# A helical minibinder against a DUF2190 family protein

The binder covered a surface of short strands and loops on a DUF2190 family protein from Spongiibacteraceae. Acidic side chains lay there among small hydrophobic patches and exposed backbone groups. The 69-residue binder met this surface with its first and third helices.

Target sequence, possibly one domain of the protein: MKNYVQKGEAITVTAPADVVAGEGVLLGDGLFGVAVNGALTGAEVTIITEGVFELPADATVAAGDVVEWNTGELLPIDAGVRIGVAVTGHANGLAQVKIG

Starting binder: MSARERLSLLKRAMRKALLGGSDEDAERYAATRREAAENLSGENRAEFERSVAYFEPIAERRREERRRQ

All structures and outcomes came from a predictive model, and real binding may differ. Each variant was made from the baseline, the best design up to that point, and compared with it.

1. Binder Arg12 to Thr, together with Arg66 to Asn, gave a large predicted loss. On helix 1, Arg12 had rested against target Asn70 and Thr71. On helix 3, Arg66 had formed a salt bridge with target Asp18 and touched Leu40. The variant could not be placed reliably on the target. Shorter, neutral side chains probably lacked the reach or charge for these contacts, but either substitution could have been responsible.

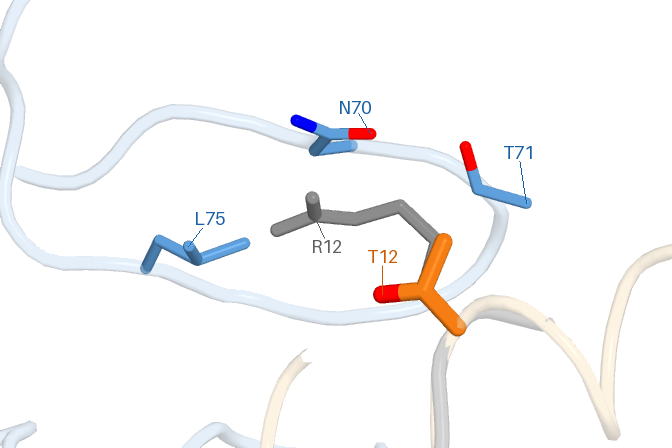
Arg12 to Thr, overlaid on the earlier pose near target Asn70, Thr71 and Leu75, with the old side chain gray, the new one orange and target residues blue. In every panel, a dashed line is a polar contact in that particular model; some don't hold up in repeat predictions, and the text doesn't count them.

2. With binder Arg15 to Tyr and Leu19 to Lys, both in helix 1, the variant scored about level with the baseline and was not kept. Arg15 had hydrogen-bonded to the backbone of target Asn70 and Thr71 and formed a salt bridge with Glu73, whereas tyrosine only lay against Thr71 and Gly72. Leu19 had grazed target Glu23, but lysine paired with that carboxylate and bonded to the Asp18 backbone. Binder Ser8 also lost its hydrogen bond to target Asp58. The new polar contacts may have offset those surrendered.

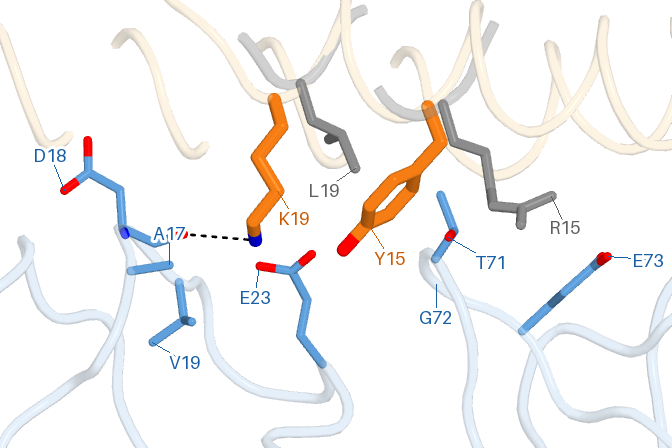
Arg15 to Tyr and Leu19 to Lys, with target Asp18, Glu23, Thr71, Gly72 and Glu73.

3. A large predicted loss followed binder Glu47 to Lys, in helix 3. The glutamate had sat near the like charge of target Glu73, so reversing it might have seemed helpful. However, it had also touched and hydrogen-bonded to target His90, and the lysine variant had no dependable pose. The histidine contact apparently mattered more than relief of the repulsion.

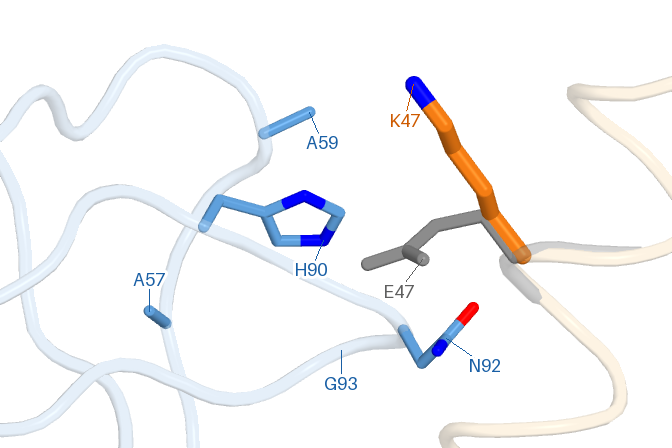
Glu47 to Lys, overlaid on the earlier pose near target Ala59, His90 and Asn92.

4. Binder Glu65 to Arg scored far below the baseline. Near the end of helix 3, the glutamate had leaned on target Leu40, and with arginine the model found no convincing arrangement of the complex. Another positive charge among binder Arg61, Arg62 and Arg66 may have been unfavorable, as may the added bulk.

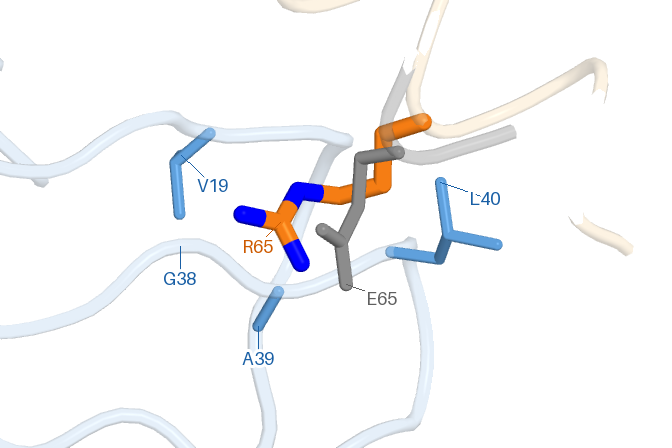
Glu65 to Arg, with target Val19, Gly38, Ala39 and Leu40.

5. Binder Glu65 to Asp brought a predicted gain and became the baseline. Where glutamate had pressed on target Leu40, the shorter aspartate only brushed Leu40 and Val20. No new bond explained the gain. One possibility was that aspartate preserved a useful negative charge among the binder's arginines while intruding less on a hydrophobic patch.

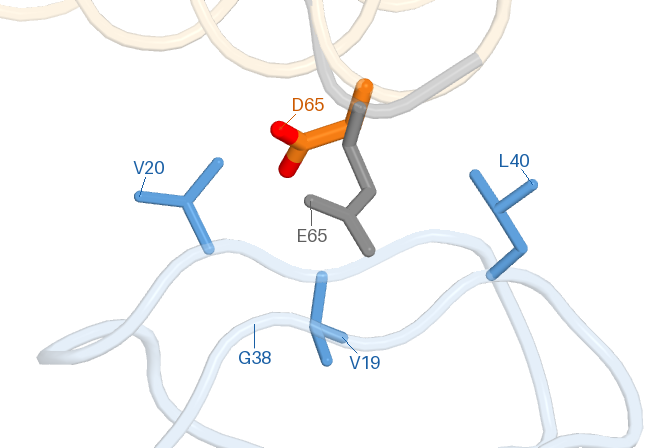
Glu65 to Asp, with target Val19, Val20, Gly38 and Leu40.

6. Changing binder Arg15 to Lys caused a large predicted loss. The positive charge remained, yet the binding pose became uncertain. Arginine's broad guanidinium group can donate hydrogen bonds in several directions, and here it had engaged the backbone of target Asn70 and Thr71 as well as the Glu73 carboxylate. Lysine's compact amino group probably could not span these partners.

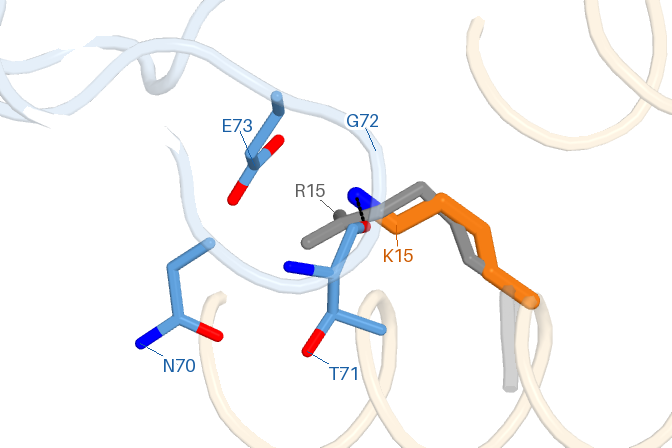
Arg15 to Lys, with target Asn70, Thr71, Gly72 and Glu73.

7. The variant combining binder Lys11 to Phe and Arg15 to Tyr scored far below the baseline. Lys11 had bonded to the backbone of target Ala57 and, like Arg15, formed a salt bridge with Glu73. The aromatic replacements removed both of these positive partners, and no reliable pose emerged. Tyr15 had been tolerated in variant 2, but with Lys11 present and Lys19 added, so the loss could not be assigned to Phe11 alone.

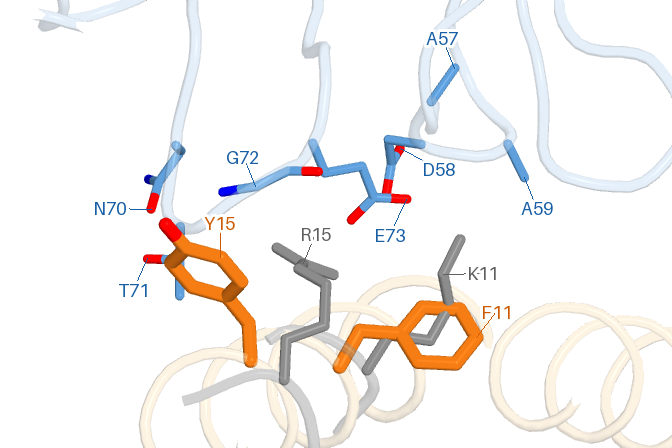
Lys11 to Phe and Arg15 to Tyr, overlaid on the earlier pose near target Ala57, Asp58, Thr71 and Glu73.

8. Binder Arg15 to Lys with Phe55 to Val produced a large predicted loss. Arg15 had held the target loop around Thr71, while the ring of Phe55, on helix 3, had packed against target Pro56. The model could not settle the variant on the target. Because Lys15 alone had done similar damage, the result said little about valine.

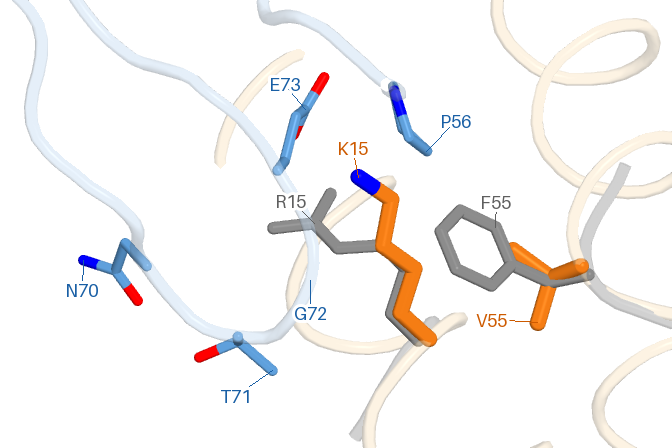
Arg15 to Lys and Phe55 to Val, overlaid on the earlier pose near target Pro56, Asn70, Thr71 and Glu73.

9. Binder Arg4 to Ala and Arg61 to Lys together scored above the baseline, and both were carried forward with Asp65. Early in helix 1, Arg4 had lain against target Thr60, which alanine scarcely reached. On helix 3, lysine retained the contact that Arg61 had made with target Val20. Neither arginine had formed a salt bridge with the target, which may have made them easier to replace. The contacts did not reveal why the pair helped, or which substitution contributed more.

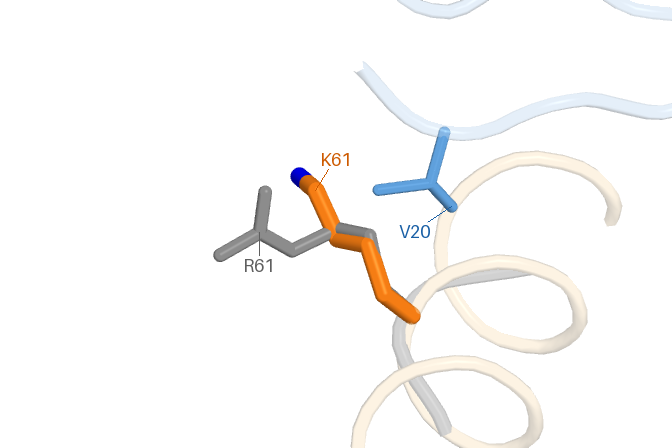
Arg61 to Lys, with target Val20.

10. A predicted loss came with binder Tyr54 to Phe, in helix 3. Both rings packed against target Pro56 and Leu94, and tyrosine had shown no hydrogen bond to the target. The hydroxyl evidently contributed something, perhaps at the solvent edge or within the binder, that these contacts did not capture.

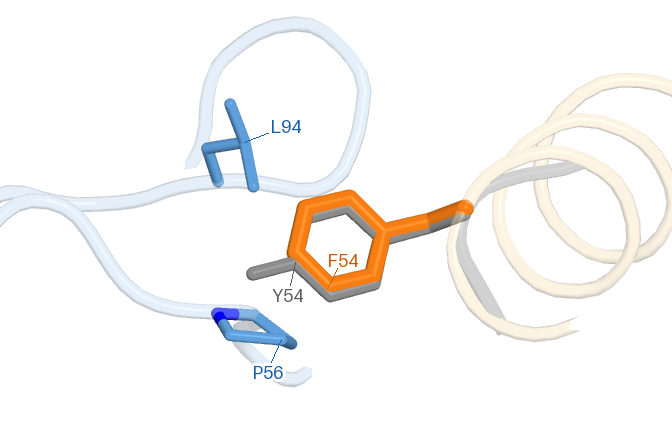
Tyr54 to Phe, with target Pro56 and Leu94.

11. Binder Ile58 to Ala, paired with Lys61 to Arg, scored far below the baseline. Ile58 had fitted against target Val20 and Glu23, with Lys61 also touching Val20 from the next helical turn. The variant had no trustworthy pose. Since earlier baselines had accommodated Arg61, the lost hydrophobic bulk at position 58 was the likelier cause, although it was not tested alone.

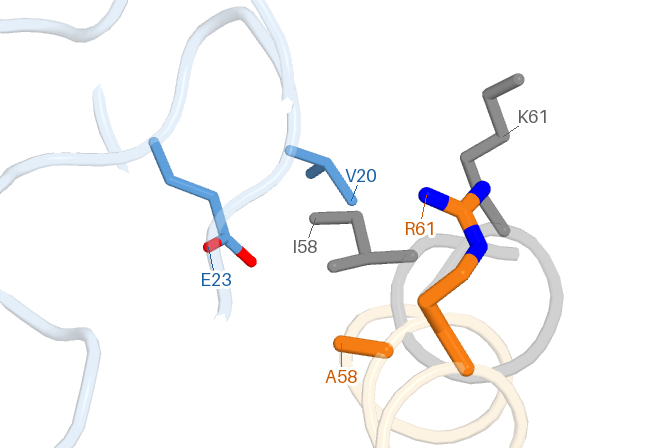
Ile58 to Ala and Lys61 to Arg, with target Val20 and Glu23.

12. Replacing binder Arg50 with Asn led to a predicted loss. Arginine had extended from helix 3 to lie against target Asn92, whereas asparagine made no persistent contact with the target. It was probably too short to reach that loop.

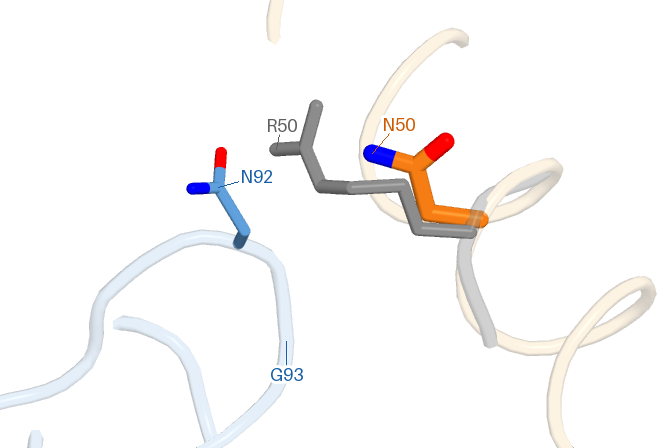
Arg50 to Asn, with target Asn92 and Gly93.

13. For binder Tyr54 to Ile with Ile58 to Leu, the predicted loss was large. Ile54 still touched target Pro56 and Leu94 and added Gly93, while Leu58 retained Val20 and Glu23. Elsewhere, binder Lys11 exchanged its bond to the target Ala57 backbone for a salt bridge with Asp58, and binder Glu47 no longer packed against target His90. These shifts suggested that differently shaped side chains had reseated the binder, although neither substitution could be singled out.

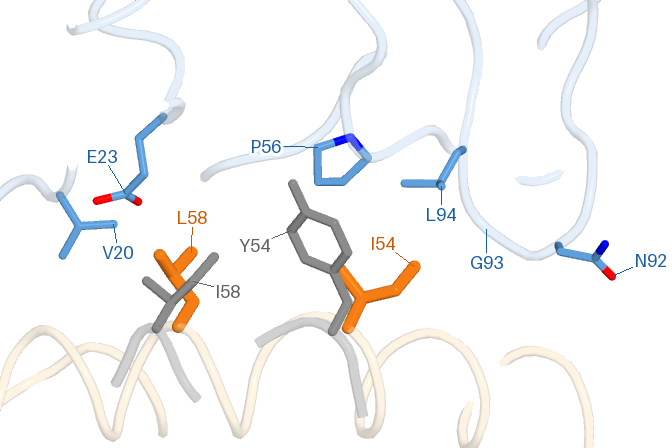
Tyr54 to Ile and Ile58 to Leu, with target Val20, Glu23, Pro56, Gly93 and Leu94.

14. Binder Arg12 to Asn and Phe55 to Leu jointly scored far below the baseline. Arg12 had rested on target Asn70, and Phe55 had contacted both Pro56 and Gly72. With smaller side chains at both positions, the model gave no credible pose. Packing may have suffered on either helix, and this variant alone could not distinguish between them.

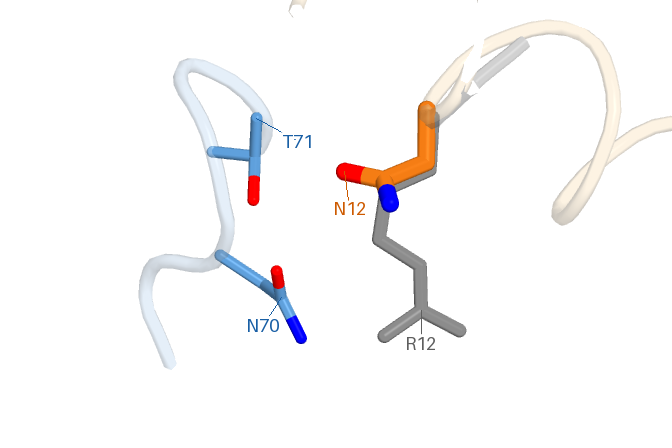
Arg12 to Asn, overlaid on the earlier pose near target Asn70 and Thr71.

15. Binder Arg50 to His incurred a large predicted loss. Histidine kept the contact with target Asn92, yet fared worse than asparagine, which had lost it. Touching Asn92 was therefore not enough. Both replacements lacked arginine's length and dependable positive charge, but the contacts left histidine's greater cost unexplained.

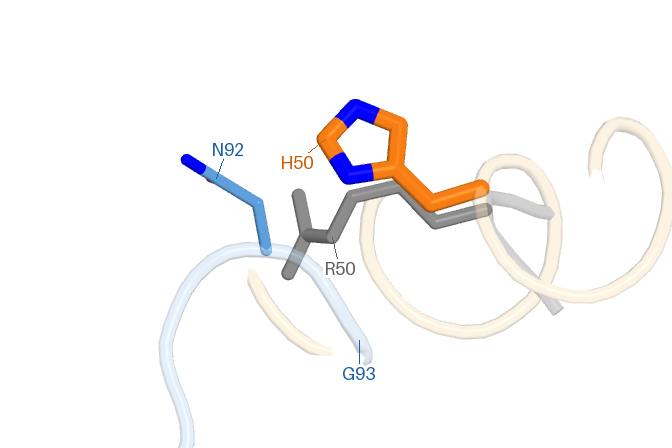
Arg50 to His, with target Asn92 and Gly93.

16. On its own, binder Phe55 to Leu scored far below the baseline. The flat ring had lain against target Pro56 and Gly72, and leucine left the pose unresolved. Proline and glycine offer surfaces that suit an aromatic face, which a branched aliphatic chain probably covered less well. This substitution was sufficient to account for the loss in variant 14, leaving the effect of Asn12 unknown.

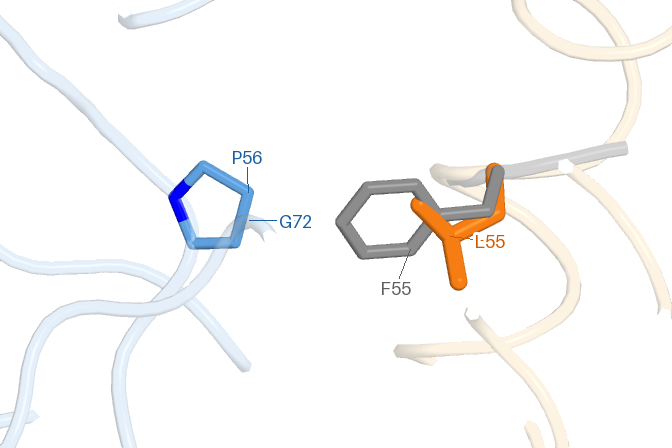
Phe55 to Leu, overlaid on the earlier pose near target Pro56 and Gly72.

17. Binder Lys61 to Val resulted in a predicted loss. Valine still packed against target Val20, so the contact itself did not explain the difference. A beta-branched residue suits a helix less well than lysine or arginine, and this one also removed a positive charge a turn away from binder Asp65. Either effect may have contributed.

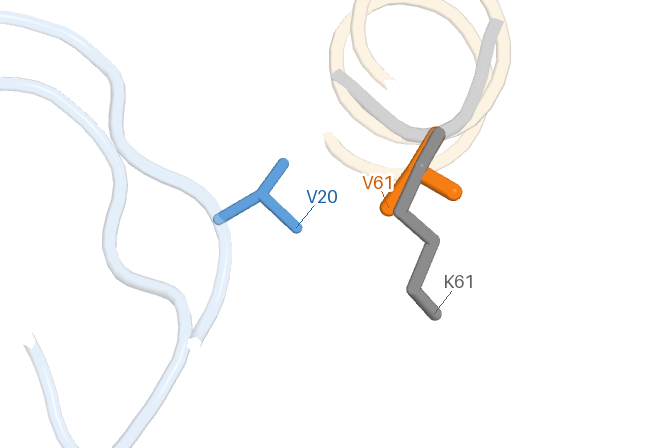
Lys61 to Val, with target Val20.

The best design was variant 9, which carried Arg4 to Ala, Arg61 to Lys and Glu65 to Asp. It scored far above the starting binder, and its interface was predicted with confidence.

Final binder: MSAAERLSLLKRAMRKALLGGSDEDAERYAATRREAAENLSGENRAEFERSVAYFEPIAEKRREDRRRQ

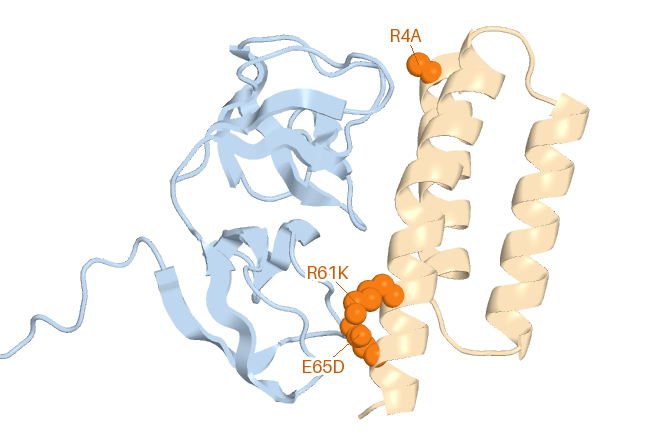
The final complex, with the target pale blue, the binder pale orange and the side chains that differ from the start as orange spheres.

The predictions favored a binder with shape-matched hydrophobic residues along helix 3 and polar contacts on either side. Binder Phe55 supplied an aromatic face for target Pro56 and Gly72, and Tyr54, preferably with its hydroxyl, covered Pro56 and Leu94. Binder Ile58 lay against target Val20 and Glu23, though it was changed only in combinations.

On helix 1, the favored arrangement had binder Lys11 and Arg15 pairing with target Glu73 and bonding to nearby backbone. On helix 3, it had binder Glu47 against target His90 and the long Arg50 against Asn92. Binder Arg62 and Arg66 met target Glu23 and Asp18, respectively, although neither was tested alone. Toward the edges, the best predictions came with a short acid at binder position 65 and with Ala4 and Lys61 together.

The substitutions to avoid, by these predictions, were charge reversals at binder positions 47 and 65, shorter residues at 50, loss of the ring at 55 and valine at 61. Even lysine for arginine at 15, or phenylalanine for tyrosine at 54, was disfavored, suggesting that this surface required particular side-chain shapes and polar groups as well as the appropriate charge.